# A helical minibinder against a thioredoxin family protein

The target is a thioredoxin family protein from Actinomycetota.

Target sequence: MDVELLYFDQCPHWRLADERLREALTAVGRADQSISYVQVDTAEDAAGSGFAGSPTILVNGRDPFRAPGPTPGGLSCRLFSTPNGLAGSPTVEQLSSVLR

Starting sequence of the 93-residue minibinder: SIRLEKMRKRLKILLEKLVEKLEKEGGDDDLINRVIEKIKRLIENIDEIGSEELIERFEKLYEKREKIDFEKFLIQLNLILIELIIAINERRQ

Modelled complex:
């Protein structure tokens, strides 16, 4: 399994996503799974990477939270739909579901 | 509070002016359209905005809107709008 966290440093919610991602990996029995961190600094970086706003989480090269429609361009912060409303990161439960 | 209510009224006016300008100048730009949608959501929920700090950050950015690079303005604006939306959703819980 490959797990990547793509982030834009000016969007601080990637730190919450990292914390929740680590918690979810532990919860599904994958505590030894490494996370590849990819800092996205330019629009050119974003264009080549599968970045859909910060944070972007790729599981085996695919974004499990990608909404239908066009991917947002450029360097932006991302909103996620959660059972508790719009948020800056998926929940631990949402992450656990895609990491099993 | 009376102070927060005054801040909300001013914020709503500034958000409405910003939407009008962005709609006129934005064309079919997907990022600009997504920013407009966030602003309209905040206007619809103006009475649920409770963070004086975030309102003040928006007002400071708005004052600089014609003095900084437009791409950098949109990045900073998008962050503030997202934080306002998140704060509304957190208060609803």
């Amino acid at each position: 399994m490959d797990v990547e966290l793509l982030y834009f440093d000016q969007c601080p919610h990637w730190r919450l996503a990292d914390e929740r991602l680590r918690e979810a990996l532990t919860a599904v029995g994958r505590a030894d799974q490494s996370i590849s961190y990819v800092q996205v600094d330019t629009a050119e970086d974003a264009a080549g990477s599968g970045f859909a706003g910060s944070p972007t989480i790729l599981v085996n090269g695919r974004d499990p939270f990608r909404a239908p429609g066009p991917t947002p361009g450029g360097l932006s912060c991302r909103l996620f739909s959660t059972p508790n409303g719009l948020a800056g990161s998926p929940t631990v439960e949402q992450l656990s579901s895609v990491l099993r | 509070s009376i102070r927060l209510e005054k801040m909300r009224k001013r914020l709503k006016i500034l958000l409405e002016k910003l939407v009008e300008k962005l709609e006129k100048e934005g064309g079919d730009d997907d990022l600009i359209n997504r920013v407009i949608e966030k602003i309209k959501r905040l206007i619809e929920n103006i009475d649920e905005i409770g963070s004086e700090e975030l309102i003040e950050r928006f007002e400071k950015l708005y004052e600089k809107r014609e003095k900084i690079d437009f791409e950098k303005f949109l990045i900073q604006l998008n962050l503030i709008l997202i934080e306002l939306i998140i704060a509304i959703n957190e208060r609803r819980q």

The site on the target consists mostly of loops, including Phe8, Gln10, Cys11 and much of the stretch from Thr71 to Gly88. Pro12, His13 and Ala43 lie in helices.

All structures and binding outcomes described here come from computation, not measurement. Each mutant is compared with the parent sequence, meaning the best design up to that point.

## Asp30→Pro

Asp30→Pro, in binder helix 2, increases predicted affinity and is carried forward. The starting design cannot be placed reliably on the target, whereas the mutant docks with Pro30 just grazing target Pro70, Thr71 and Pro72. So light a contact suggests that removing the carboxylate matters more than adding the ring.

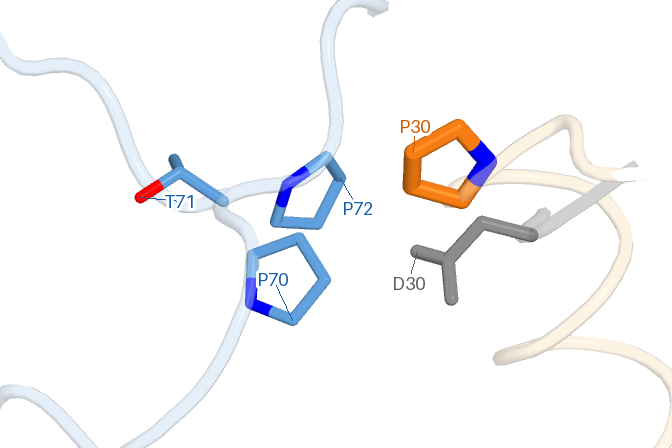
Asp30→Pro, with the old side chain in gray, the new one in orange, and target Pro70, Thr71 and Pro72 in blue. Throughout, dashed lines are the polar contacts of just the one model drawn; the text goes by what most predictions agree on, which may be fewer bonds.

## Ile82→Thr

With Ile82→Thr in binder helix 4, predicted binding is much stronger, and the mutant becomes the parent sequence. Isoleucine lies against target Cys77, Arg78 and Leu79; threonine keeps Cys77 and Leu79. The smaller, more polar side chain may let the helix settle better against this loop.

Elsewhere, binder Pro30 and Leu31 meet target Gly73 and Ser76, respectively, and binder Lys38 hydrogen-bonds to the target's Cys77 backbone. Binder Arg34 loses its bond to the target's Pro70 backbone, and binder Ile75 leaves target Leu75.

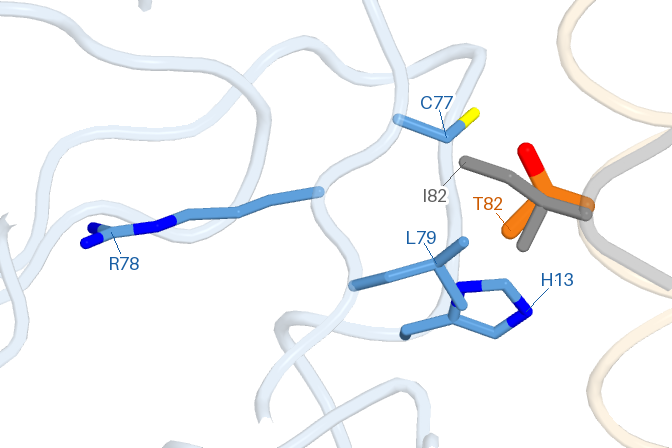
Ile82→Thr beside target His13, Cys77, Arg78 and Leu79.

## Thr82→Arg

Thr82→Arg is strongly disfavored by the calculation, so threonine stays. Where threonine rests against target Cys77 and Leu79, arginine leaves the binder without a dependable docking position. Its long, charged side chain probably cannot be accommodated here.

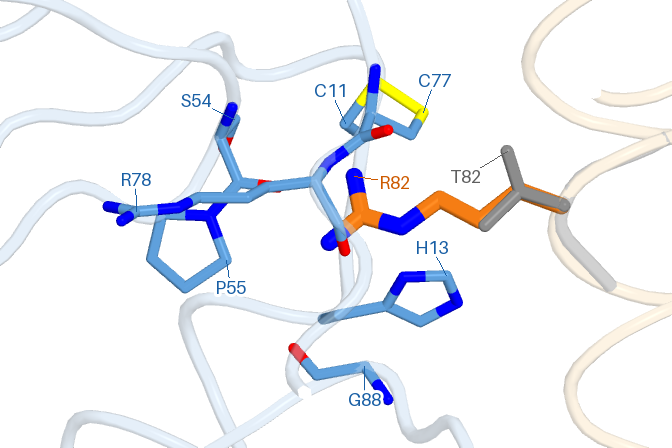
Thr82→Arg laid onto the parent's pose, near target Cys11, His13, Cys77 and Arg78.

## Pro30→Asn

Predicted affinity is essentially unchanged by Pro30→Asn, and proline is retained. Both residues contact target Gly73. Asparagine resembles the original aspartate but is neutral, which supports the idea that losing the charge is what counts at this position.

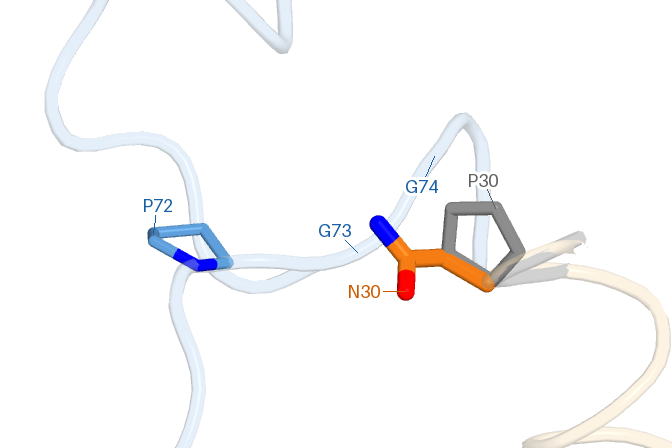
Pro30→Asn next to target Pro72, Gly73 and Gly74.

## Arg41→Tyr + Leu79→Ile

The modelled interaction gets stronger with the binder substitutions Arg41→Tyr + Leu79→Ile, and both are kept. On helix 2, tyrosine takes over arginine's contact with target Leu86, offering a broad, uncharged ring to a hydrophobic partner. On helix 4, isoleucine stays against target Cys77 but exchanges target Pro12 for Gln10.

New hydrogen bonds link binder Gln76 to target Gln10, and binder Asn89 to the target's Leu86 backbone. Because the substitutions come together, the gain cannot be assigned to either alone.

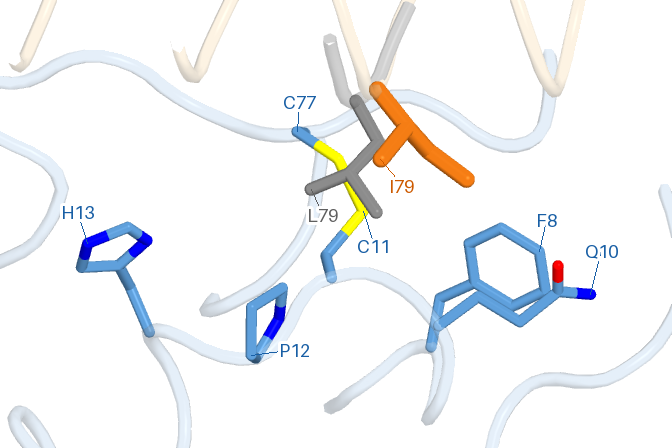
Binder Leu79→Ile among target Phe8, Gln10, Pro12 and Cys77.

## Asn89→Leu

Asn89→Leu, in binder helix 4, sharply decreases predicted affinity and is discarded. Asparagine sits against target Gly85 and Leu86 and hydrogen-bonds to the latter's backbone. With leucine, no reliable complex emerges. A purely aliphatic side chain may be a poor neighbor for this loop's polar backbone.

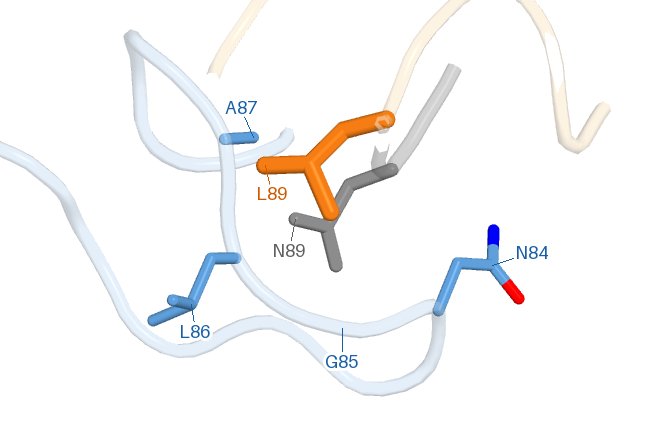
Asn89→Leu by target Asn84, Gly85, Leu86 and Ala87.

## Asn89→Trp

Asn89→Trp leaves predicted binding about the same, so asparagine remains. Tryptophan still covers target Gly85 and Leu86 but lacks the backbone hydrogen bond. Loss of that bond therefore cannot by itself explain the leucine result; perhaps the broad, somewhat polar indole compensates where leucine cannot.

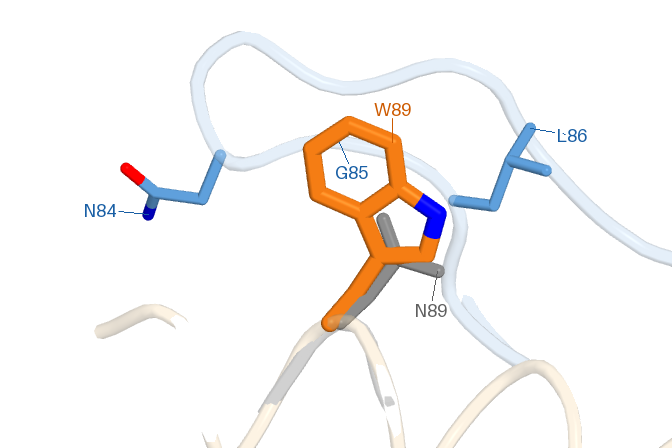
Asn89→Trp by target Asn84, Gly85 and Leu86.

## Ile86→Leu

Predicted binding is weaker with Ile86→Leu in binder helix 4, which is not kept. Both isomers touch target His13, Leu79, Ala87 and Gly88, but the neighboring binder Ile85 loses contact with target Leu86. Moving the side chain's branch point probably disturbs a close fit.

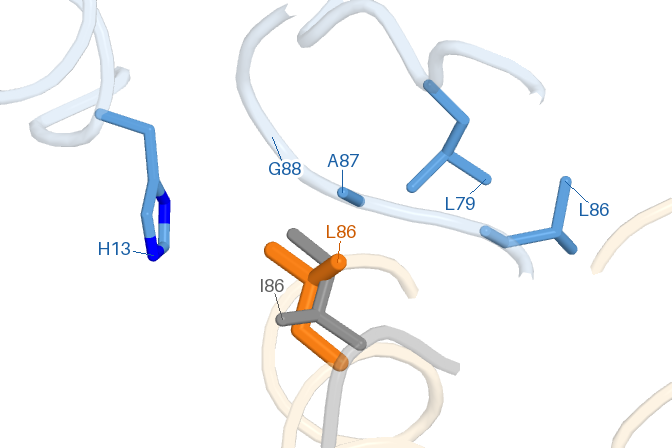
Ile86→Leu amid target His13, Leu79, Leu86, Ala87 and Gly88.

## Gln76→Met

The calculation is largely indifferent to Gln76→Met in binder helix 4, and the parent sequence stands. Glutamine hydrogen-bonds to target Gln10, while methionine finds no lasting partner. The bond appears to add little, possibly because water satisfies these amides about as well.

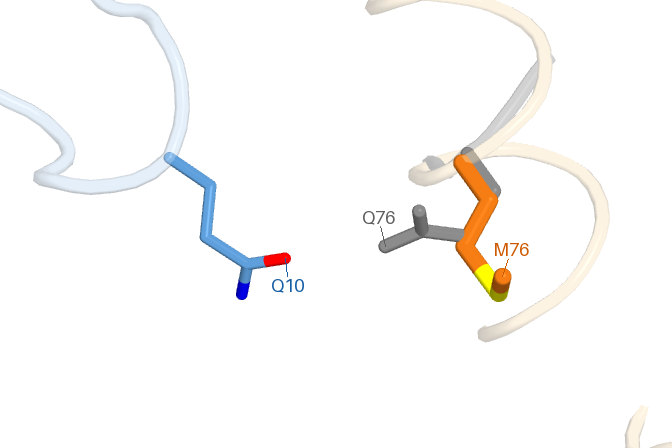
Gln76→Met with target Gln10.

## Ile85→Val

Ile85→Val, in binder helix 4, makes no appreciable difference to predicted affinity and is not adopted. Valine reaches target Leu79 and Leu86 just as isoleucine does, so the shorter hydrophobic side chain seems sufficient.

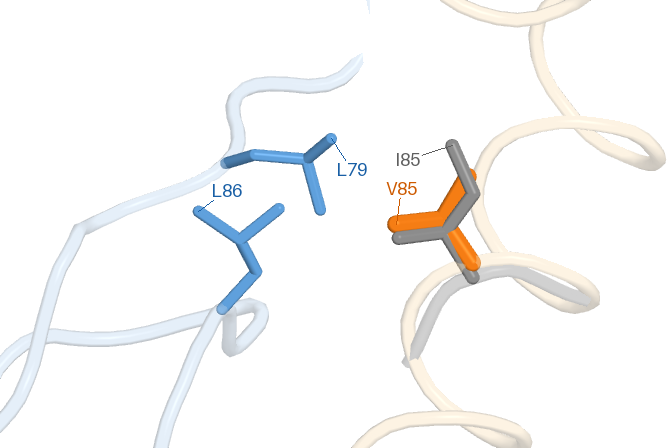
Ile85→Val beside target Leu79 and Leu86.

## Lys38→Gly

The modelled interaction holds steady with Lys38→Gly in binder helix 2, and lysine stays. Glycine gives up the hydrogen bond to the target's Cys77 backbone and makes no stable contact. Meanwhile, binder Pro30 meets target Pro72, and binder Arg34 hydrogen-bonds to target Ser76 and the target's Ala52 backbone. These gains may offset the loss.

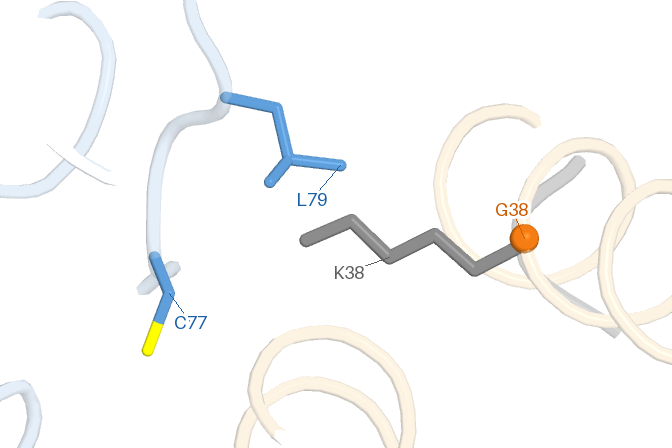
Lys38→Gly near target Cys77 and Leu79.

## Tyr41→Val

Tyr41→Val is expected to hurt binding, so tyrosine is retained. The ring leans on target Leu86, whereas valine has no persistent contact with the target. Arginine also touches that leucine, suggesting that this position needs reach as well as a nonpolar surface.

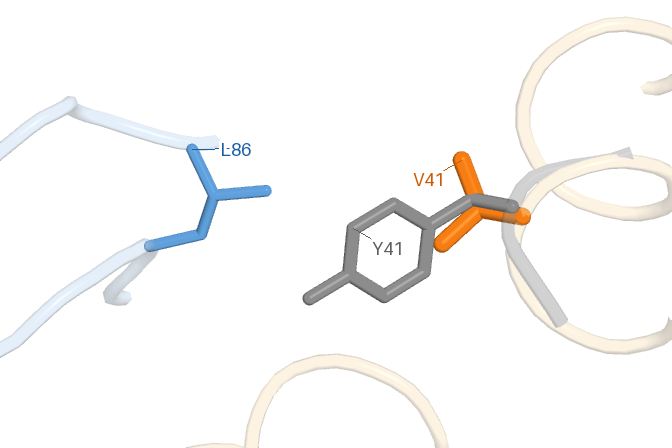
Tyr41→Val with target Leu86.

## Asn78→His

With Asn78→His in binder helix 4, the modelled interaction gets weaker, and the substitution is dropped. Histidine preserves the contact with target Ser76 but loses asparagine's hydrogen bond to the target's Cys77 backbone. The bulkier ring probably cannot reproduce the amide's geometry, and a new contact between binder Glu83 and target Pro12 does not make up the difference.

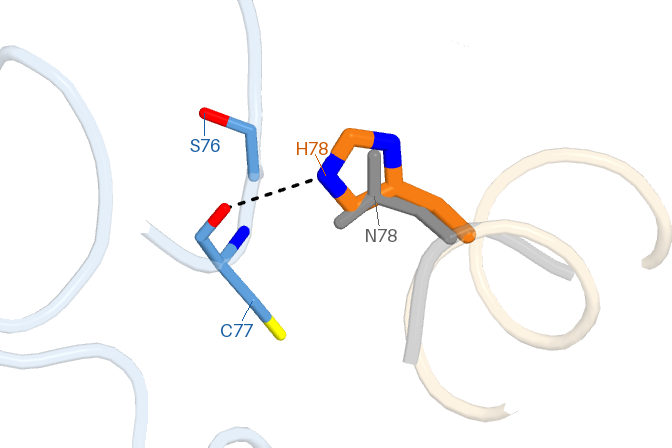
Asn78→His next to target Ser76 and Cys77.

## Ile86→Asn

Ile86→Asn decreases predicted affinity, leaving the parent sequence in place. Asparagine still touches target His13, and it hydrogen-bonds to that residue and the target's Gly88 backbone, but isoleucine's packing against target Leu79, Ala87 and Gly88 is gone.

Binder Asn89 also loses its hold on target Gly85 and Leu86, bonding instead to target Thr82, while binder Lys38 and Glu83 pick up target Leu79 and Pro12, respectively. The new interactions apparently do not repay the lost hydrophobic fit and the disturbance nearby.

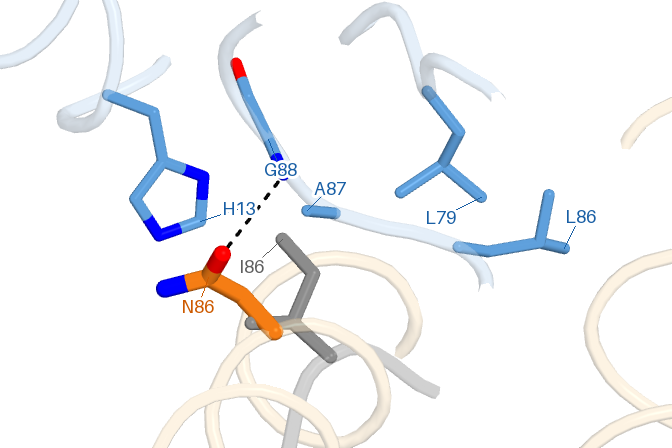
Ile86→Asn amid target His13, Leu79, Leu86, Ala87 and Gly88.

## Arg34→Phe + Gln76→Ser

Arg34→Phe + Gln76→Ser gives about the same predicted binding as the parent sequence, and neither is carried forward. On binder helix 2, phenylalanine rests on target Pro72 as arginine does. Serine loses the hydrogen bond to target Gln10. Opposing effects could cancel, but the result agrees with Gln76→Met in suggesting that this bond is dispensable.

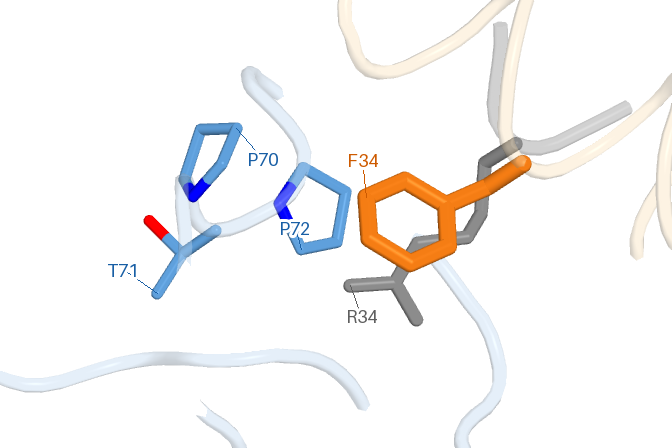
Arg34→Phe near target Pro70, Thr71 and Pro72.

## Thr82→Ile

Predicted binding is much weaker with Thr82→Ile, so threonine remains. Both residues contact target Cys77 and Leu79, but with isoleucine, binder Lys38 loses its bond to the target's Cys77 backbone and binder Asn89 leaves target Gly85. Together with the arginine result, this suggests that extra bulk here unseats other parts of the interface.

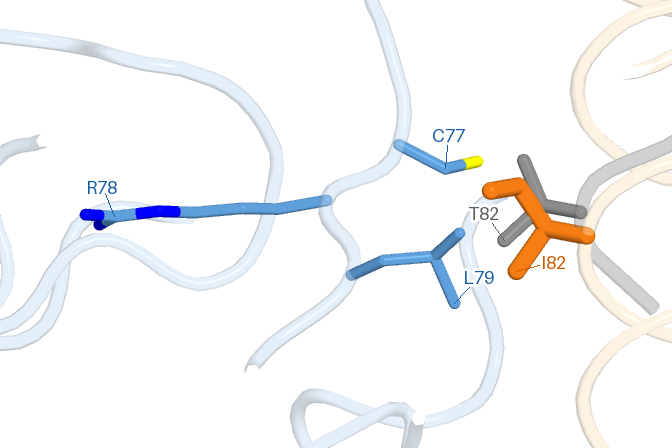
Thr82→Ile beside target Cys77, Arg78 and Leu79.

## Arg91→Asn

Arg91→Asn, in binder helix 4, is neutral in the calculation and is not kept. Neither side chain engages the target consistently, which probably accounts for the tolerance.

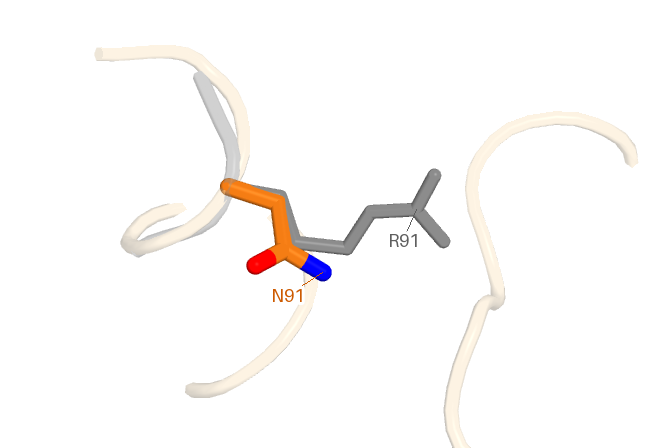
Arg91→Asn, with no target residue close enough to be drawn.

## Arg34→Asp

Arg34→Asp is favored by the calculation and is kept. Arginine lies against target Pro72, whereas aspartate only brushes target Pro72, Ser76 and Cys77; binder Lys38 gains contact with target Leu79. Removing the positive charge may not be the whole reason, since the Phe34 double mutant shows no gain. A shorter or acidic side chain might help position Lys38, one helical turn away, but the contacts do not settle the cause.

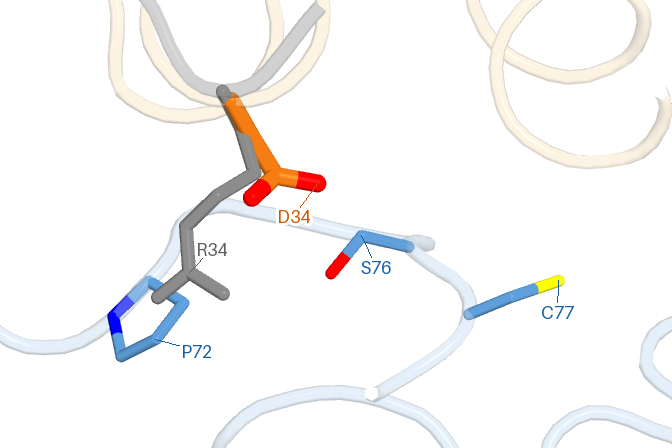
Arg34→Asp near target Pro72, Ser76 and Cys77.

## The resulting design

The best design overall has this sequence: SIRLEKMRKRLKILLEKLVEKLEKEGGDDPLINDVIEKIKYLIENIDEIGSEELIERFEKLYEKREKIDFEKFLIQLNIILTELIIAINERRQ

It carries Asp30→Pro + Arg34→Asp + Arg41→Tyr + Leu79→Ile + Ile82→Thr. Its predicted binding is much stronger than that of the start, and its interface is modelled with confidence.

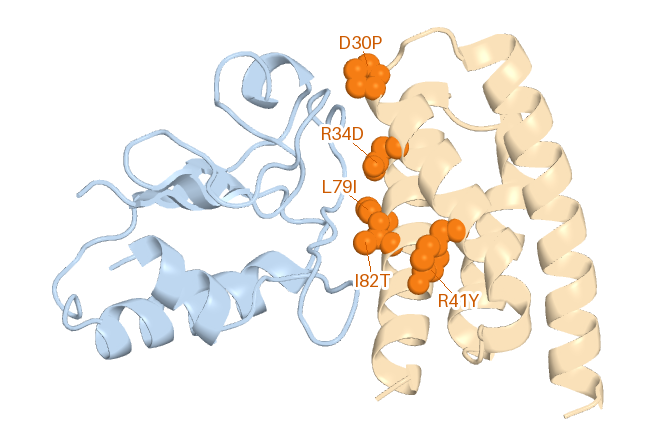
The whole final complex, with the target in pale blue, the binder in pale orange, and side chains that differ from the start as orange spheres.

## What this target wants from a binder

Binder helix 4 carries most of the modelled interface. Its Ile75 and Ile79 cover target Phe8, Leu75, Gln10 and Cys77, and its Glu83 hydrogen-bonds to target His13. Just beyond the helix, Gln93 bonds to the target's Asn84 backbone. The individual contributions of these residues are untested.

The predictions most clearly favor a small, polar threonine at binder position 82, against target Cys77 and Leu79. They also favor hydrophobic isoleucine at position 86 and a backbone-bonding asparagine at 78. Either isoleucine or valine suits position 85, and either asparagine or tryptophan suits 89. On helix 2, they favor a neutral residue at 30, aspartate at 34, and a side chain at 41, such as tyrosine, long enough to reach target Leu86. Binder positions 38, 76 and 91 tolerate the replacements tried.

The calculation argues most strongly against isoleucine or arginine at binder position 82 and leucine at 89. It also disfavors leucine or asparagine at 86, histidine at 78, valine at 41 and aspartate at 30.